A nanobody against the UPF0235 protein KDC27_10895

An arginine on a loop stands out at this site on KDC27_10895, a UPF0235 protein from an Acidobacteriota bacterium, where much of the surface is alanine-rich helix. All structures and binding effects here are computed estimates that experiments would have to confirm.

The target: MGRITLRVQPGAAKRRVAGKVGEEWKIAVTAPPVDGKANQASIELVAAVCGTAKSSVTLIAGATARRKVFEVEGKTPEELEASFRAAGTSLR

The starting nanobody, numbered sequentially rather than by an antibody scheme: QVQLVETGGGLVQPGGSLRLSCTASGFTFSNYLSTWYRQAPGKQRELVAVILPALDLINYTDSVRGRFTISRDNTKNMVYLQMNSLKPEDTAVYYCNVGGFSSWGQGTQVTVSS

Predicted complex (target, then binder):
């Protein structure tokens, strides 16, 4: 079971993997930062990037912070990093 | 465990075209991230193209943008790479990957030579 720490930007115009801040991936979600909506949108984005069910993704830390830790069932830390690296490929 | 099989490589002249196919088997989710990588002799494996429809994501490395097209057929669990206007520097073994899996197929050789 792999873990990944993400910097989450709520209220963005579109969902995306926005690159790295230091060693951590930044993601953007369209949901506002209220009533757990940004948390759920982040879970959905992580599931999409990693090719897994939403139920396999658990927010384990940072529910009220921009820096959140997710645990992904059935994925190694290396597989998580590879998924986010591919999804975060910059456009020119 | 995901098993990946790449096909469609070959020898082609500069300016030619090839279409690569990737089959993934095992447990499958409909919206998984799919990628093509390539590795030339003596070089590191590099990302070529990525597709993830759930995020409206299709992207390419700069050296192939406008020449290569990635696509996916979810009903057949297949990913394609259409390669047009091929150049000698595109010569490499091409690999597909799904969901960031650490397992790799054997790849398919693409050779562009006059």
């Amino acid at each position: 079971m792999g873990r990944i720490t993400l910097r989450v930007q709520p209220g963005a115009a579109k969902r995306r993997v926005a690159g790295k801040v230091g060693e951590e991936w930044k993601i953007a979600v369209t949901a506002p930062p209220v009533d757990g909506k940004a948390n759920q949108a982040s879970i959905e984005l992580v599931a999409a990037v990693c090719g897994t069910a939403k139920s396999s993704v658990t927010l384990i830390a940072g529910a009220t912070a921009r820096r959140k830790v997710f645990e992904v069932e059935g994925k190694t830390p290396e597989e998580l990093e590879a998924s986010f690296r591919a999804a975060g490929t910059s456009l020119r | 465990q995901v098993q990946l099989v790449e096909t469609g490589g070959g020898l082609v002249q500069p300016g030619g075209s090839l279409r690569l196919s990737c089959t993934a088997s095992g447990f499958t989710f409909s919206n998984y991230l799919s990628t093509w990588y390539r590795q030339a002799p003596g070089k590191q494996r590099e990302l070529v193209a990525v597709i993830l429809p759930a995020l409206d994501l299709i992207n390419y490395t700069d050296s192939v943008r406008g020449r290569f097209t990635i696509s996916r057929d979810n009903t057949k669990n297949m990913v394609y790479l259409q390669m047009n206007s091929l150049k000698p520097e595109d010569t490499a073994v091409y690999y597909c990957n799904v969901g960031g899996f650490s397992s790799w197929g054997q790849g398919t050789q693409v050779t562009v030579s006059s």

This is our first working design, and each step is compared with the working design of the moment.

We begin with Leu33Phe in CDR1, where the leucine rests on target Ala86 and Ala87. According to the structural model, the swap greatly decreases binding. No reliable pose emerges, perhaps because the ring is too bulky against the helix.

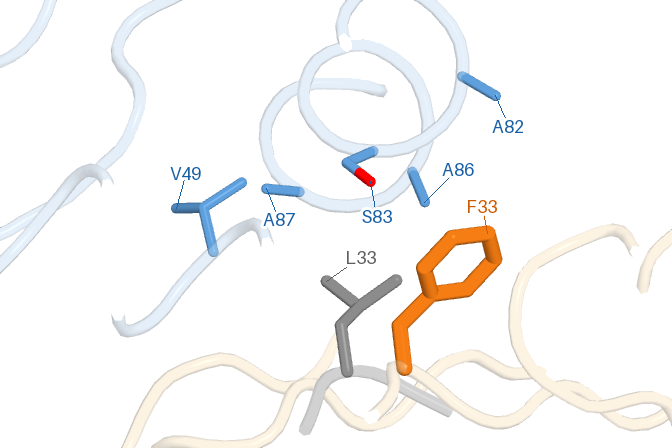
Leu33Phe near target Val49, Ala86 and Ala87, with the old side chain gray, the new one orange and the target blue. Dashes in these pictures mark polar contacts in a single prediction; the text goes by what most predictions agree on, which may be fewer bonds.

Gly100Pro changes a CDR3 residue whose backbone hydrogen-bonds to target Ser83. Predicted affinity worsens. Proline only grazes target Gly51 and Lys75, and binder Gly99 also loses its bond to Ser83. With no amide hydrogen and little flexibility, proline probably reshapes the loop.

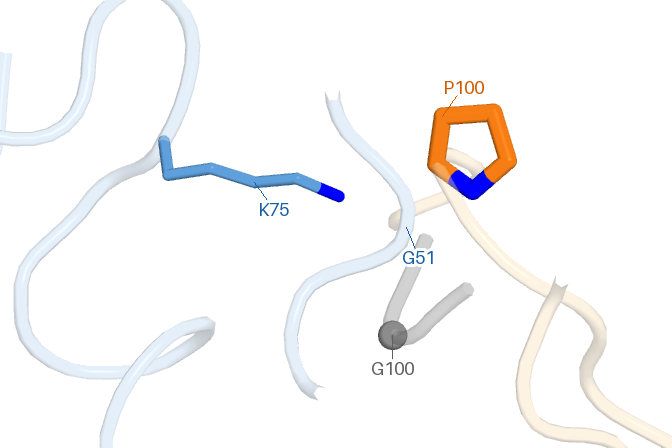
Gly100Pro near target Gly51 and Lys75, with the old binder laid onto the new pose.

Leu55Phe and Gly99Asp come together. The CDR2 leucine lies against target Arg15 and Leu45, while the glycine backbone bonds to target Lys75 and Ser83. Against the working design, the modelled hold is far looser. The complex is too uncertain to read, and either larger side chain could be responsible.

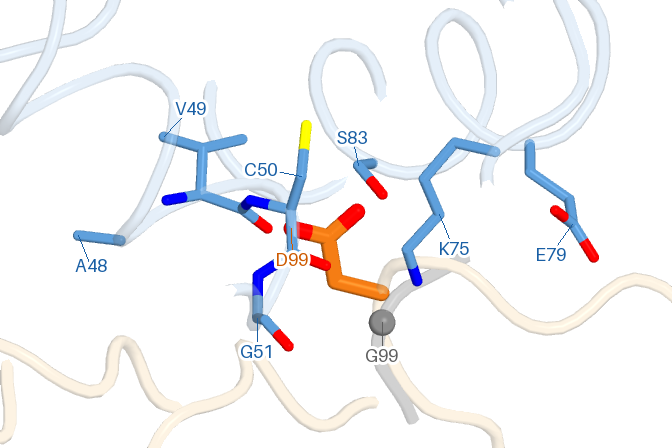
Gly99Asp near target Lys75, Glu79 and Ser83, with the variant laid onto the earlier pose.

Leu52Asn replaces a CDR2 contact with target Ala48 and Val49. The model predicts decreased binding. Asparagine just brushes Ala48, binder Leu55 leaves target Arg15, and both CDR3 glycines lose their bonds to target Ser83. A polar amide seems a poor cover for this nonpolar patch.

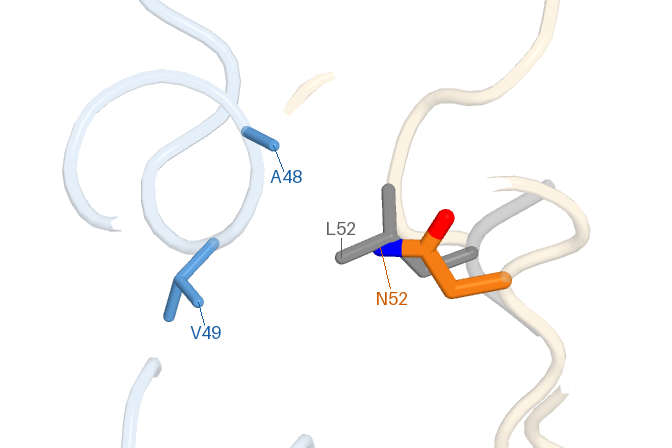
Leu52Asn beside target Ala48 and Val49.

Next is Val50Tyr, at a CDR2 valine touching target Ala86. Computed affinity falls sharply. The model cannot place the binder with confidence, and I suspect there is too little room for tyrosine.

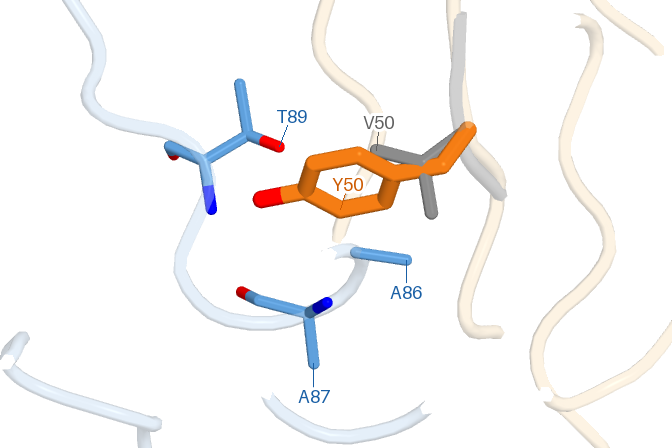
Val50Tyr near target Ala86, Ala87 and Thr89, with the variant laid onto the earlier pose.

Val50Pro with Leu52Phe alters the contacts with target Ala86 and with Ala48 and Val49, respectively. The predicted hold is much looser, and no dependable pose results. Proline might distort the binder's strand or the ring might crowd the target, but this step cannot separate the two.

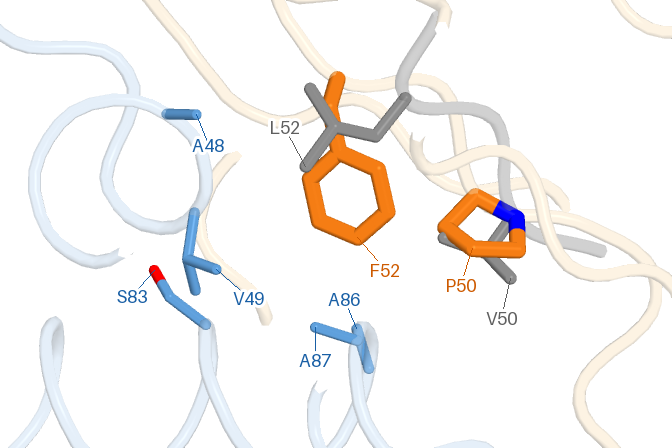
Val50Pro and Leu52Phe near target Ala48, Val49 and Ala86.

Phe101Ser replaces a CDR3 ring that only skims target Lys75 and Glu79. In the model, binding increases, and this becomes the working design. Serine hardly reaches Glu79, but binder Tyr32 now meets target Thr52, and binder Leu33 gains target Val49 and a backbone-to-backbone hydrogen bond with Ala48. Shedding an underused ring may let CDR1 settle closer.

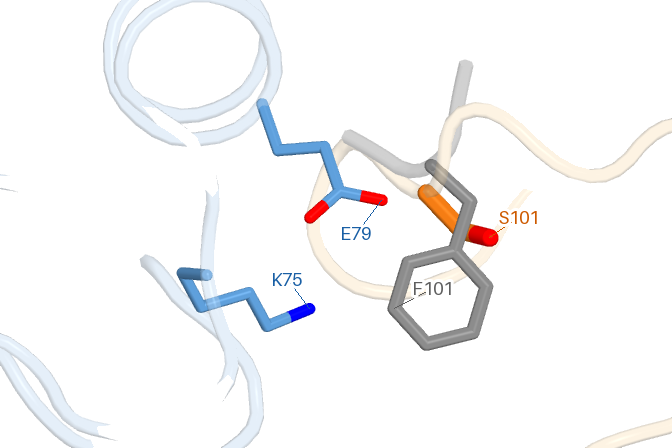
Phe101Ser beside target Lys75 and Glu79.

Leu33Val shortens the residue that now bonds to target Ala48 and lies against Val49 and Ala87. Predicted affinity worsens greatly. Valine scarcely reaches target Val49 and Ala86, and binder Tyr32, Leu47 and Leu52 each lose a contact. It appears too short to span the two helices.

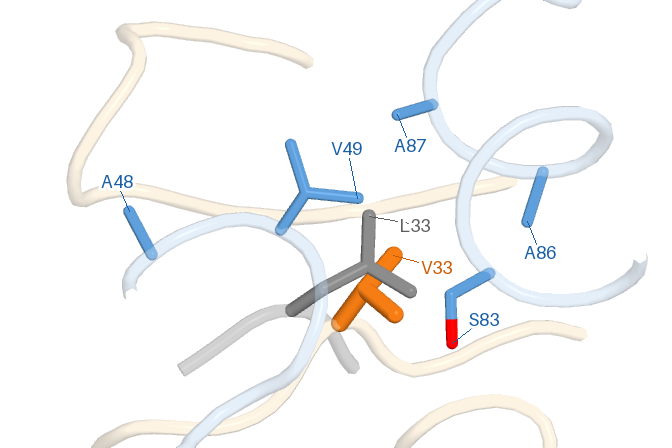
Leu33Val among target Ala48, Val49, Ala86 and Ala87.

Leu55Val trims the side chain on target Arg15 and Leu45. The modelled hold is firmer, so we carry it forward. Valine keeps both contacts and adds target Arg16, while binder Tyr32 gains target Ala48. A compact hydrophobe may fit better here, evidently enough to offset Leu52 leaving target Val49 and the CDR3 glycines losing their bonds to target Ser83.

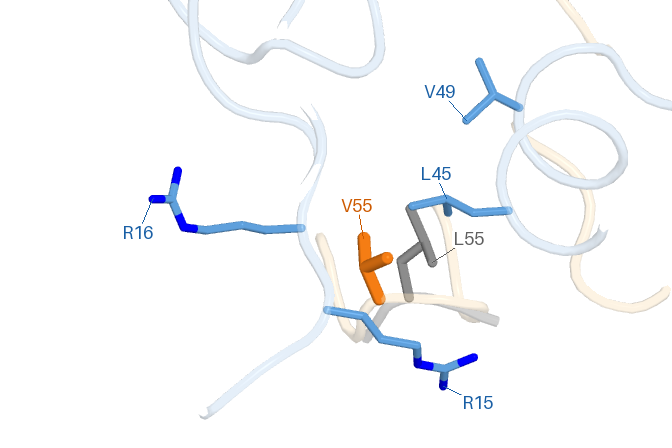
Leu55Val beside target Arg15, Arg16 and Leu45.

Leu57Lys puts a charge where a CDR2 leucine leans on target Ala87. According to the model, binding is essentially unaffected, and the working design stays as it is. Lysine hydrogen-bonds to the Ala87 backbone, which may simply repay the lost packing.

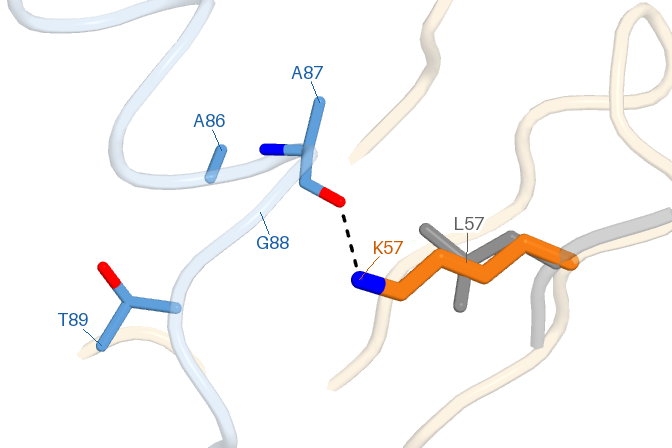
Leu57Lys near target Ala87, Gly88 and Thr89.

Asn31Leu changes a CDR1 residue in glancing contact with target Ala48. Computed affinity is much worse. Leucine finds no lasting partner, although binder Leu52 regains target Val49. The contacts do not explain so large a drop.

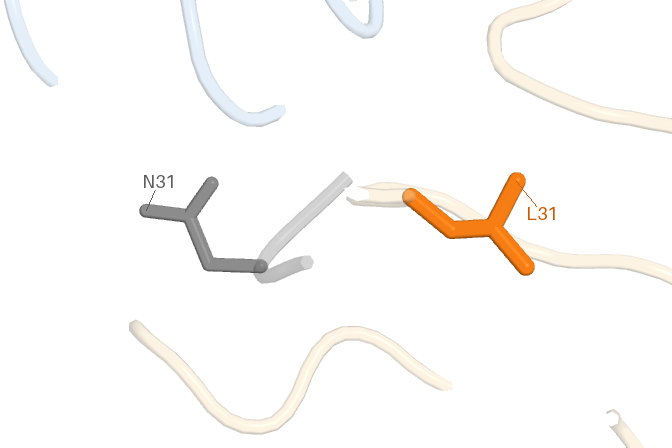
Asn31Leu, with the old binder laid onto the new pose and no target residue close enough to draw.

Now Leu57Lys is paired with Asn59Asp, at CDR2 positions resting on target Ala87 and Leu91, respectively. The predicted hold is firmer, and both swaps enter the working design. Lys57 lies along Ala87 and bonds to the target backbone there and at Thr89. Asp59 stays against Leu91 and bonds to its backbone, and binder Tyr32 gains a bond to the backbone of target Thr52. Lysine can donate to exposed carbonyls, and aspartate can accept from an amide. Since the lysine alone was neutral, the gain presumably comes from the aspartate or from the pairing.

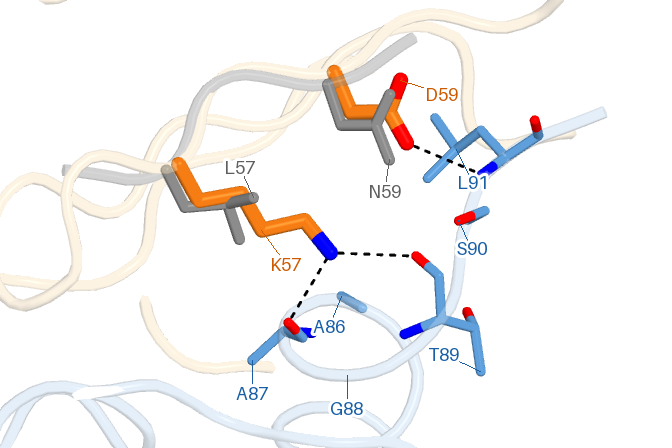
Leu57Lys and Asn59Asp along target Ala87, Thr89 and Leu91.

Leu33Ser comes with Val98Ile. The leucine by now bonds to target Ala48 and touches Val49, Ser83, Ala86 and Ala87, whereas the CDR3 valine only grazes target Gly51 and Lys75. The model predicts a large decrease in binding and offers no trustworthy pose. Losing the leucine is the likelier cause, though neither swap is tested alone.

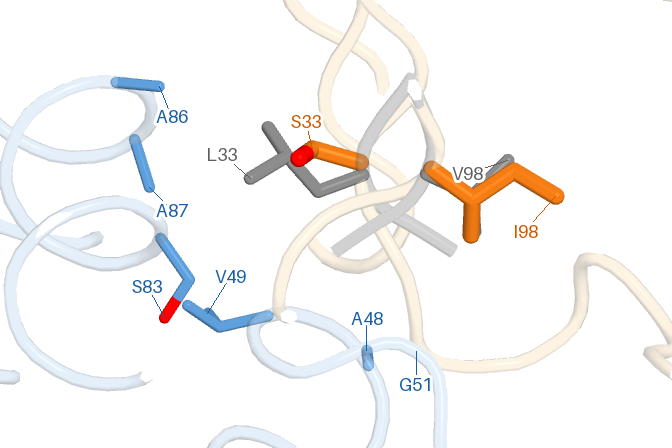
Leu33Ser and Val98Ile near target Val49, Gly51 and Ala87, with the variant laid onto the earlier pose.

Leu33Val is tried on the current working design, where the leucine has those same contacts. Predicted affinity worsens steeply. Valine keeps the bond to target Ala48 and the contact with Val49 but misses Ser83, Ala86 and Ala87. Binder Tyr32 loses its bond to target Thr52, and Leu52 leaves target Ala48. The CDR3 glycines recover backbone bonds, but these apparently cannot make up for the missing reach.

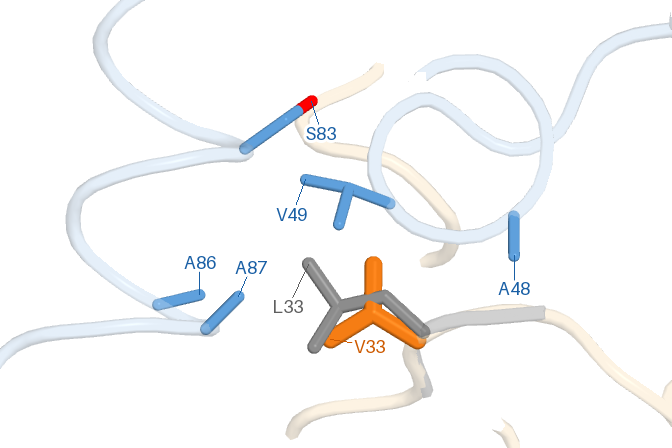
Leu33Val among target Ala48, Val49, Ser83, Ala86 and Ala87.

Leu33Phe enlarges that same side chain between target Val49 and the Ala86 helix. The modelled hold is far looser. The ring touches target Val49, Ser83 and Ala86 but gives up Ala87 and the bond to Ala48. Binder Val55 leaves target Leu45, while Gly99 regains its bond to Ser83. The extra bulk plausibly props the surfaces apart.

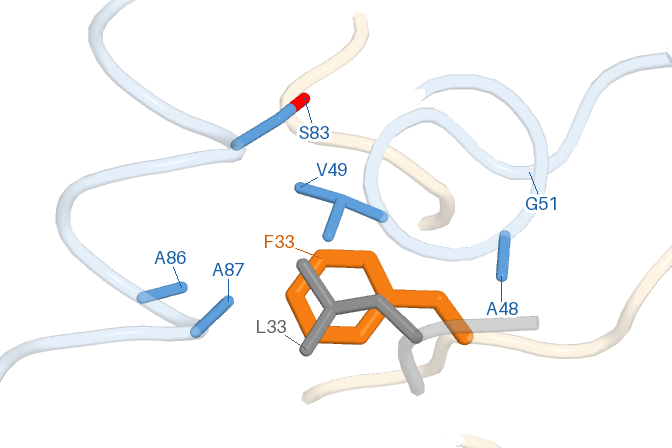
Leu33Phe among target Ala48, Val49, Ser83 and Ala86.

Leu33Tyr with Asp59Glu changes both the helix-spanning leucine and the aspartate bonded to the backbone of target Leu91. In the model, binding decreases greatly, and no convincing pose remains. A crowded tyrosine would fit the phenylalanine results, but the longer acid may contribute.

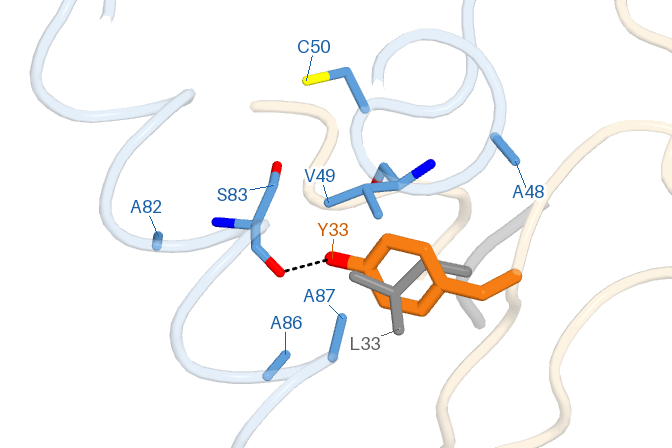
Leu33Tyr near target Val49, Ser83, Ala86 and Ala87.

Leu52Ser replaces a leucine that now touches only target Ala48. Computed affinity is far worse, and the pose is unresolved. As with asparagine, the likely problem is a polar group where nonpolar cover is needed.

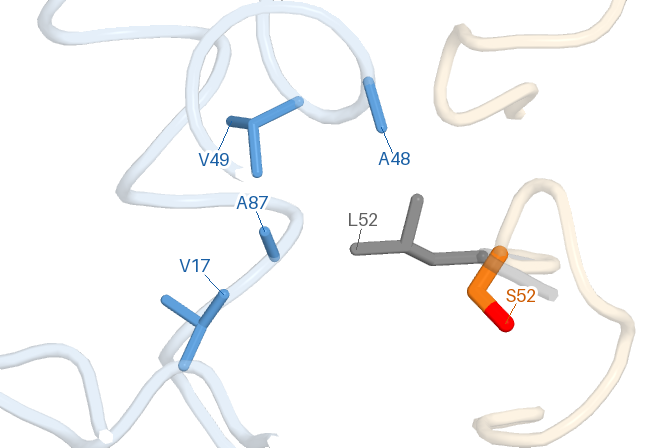
Leu52Ser near target Ala48 and Val49, with the variant laid onto the earlier pose.

The best design overall carries Leu55Val, Leu57Lys, Asn59Asp and Phe101Ser. It is predicted to bind far better than the start, with a confidently modelled interface.

Its sequence: QVQLVETGGGLVQPGGSLRLSCTASGFTFSNYLSTWYRQAPGKQRELVAVILPAVDKIDYTDSVRGRFTISRDNTKNMVYLQMNSLKPEDTAVYYCNVGGSSSWGQGTQVTVSS

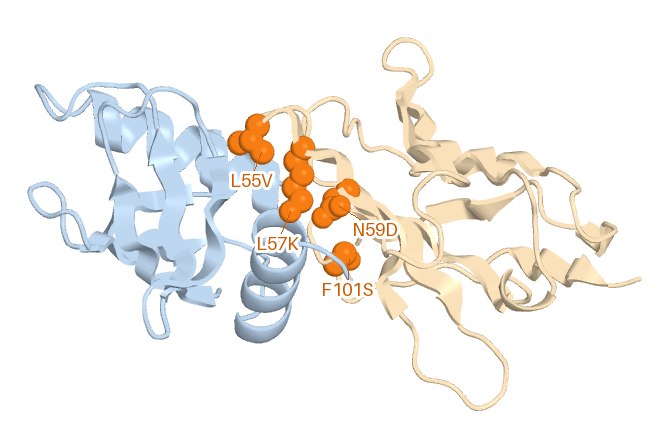
The final complex, with the target pale blue, the binder pale orange and the changed side chains as orange spheres.

The predictions favor medium-sized aliphatic side chains over this target's small helical residues. Binder Leu33 is central, bridging target Val49 and the helix bearing Ser83, Ala86 and Ala87, and every variant with something smaller or aromatic there fares much worse. Binder Leu52 covers target Ala48 and resists polar replacement, Tyr32 adds packing and a bond to target Thr52, and position 50 does better with valine than tyrosine.

Around that core, the model prefers a compact valine at binder position 55 against target Arg15, Arg16 and Leu45, and Lys57 with Asp59 to engage the target backbone from Ala87 to Leu91. In CDR3 it favors serine over phenylalanine at 101, and the finished interface has binder Ser102 bonded to target Glu79. It argues against proline at binder position 100, leucine at 31, and new aromatic rings in the middle of the site.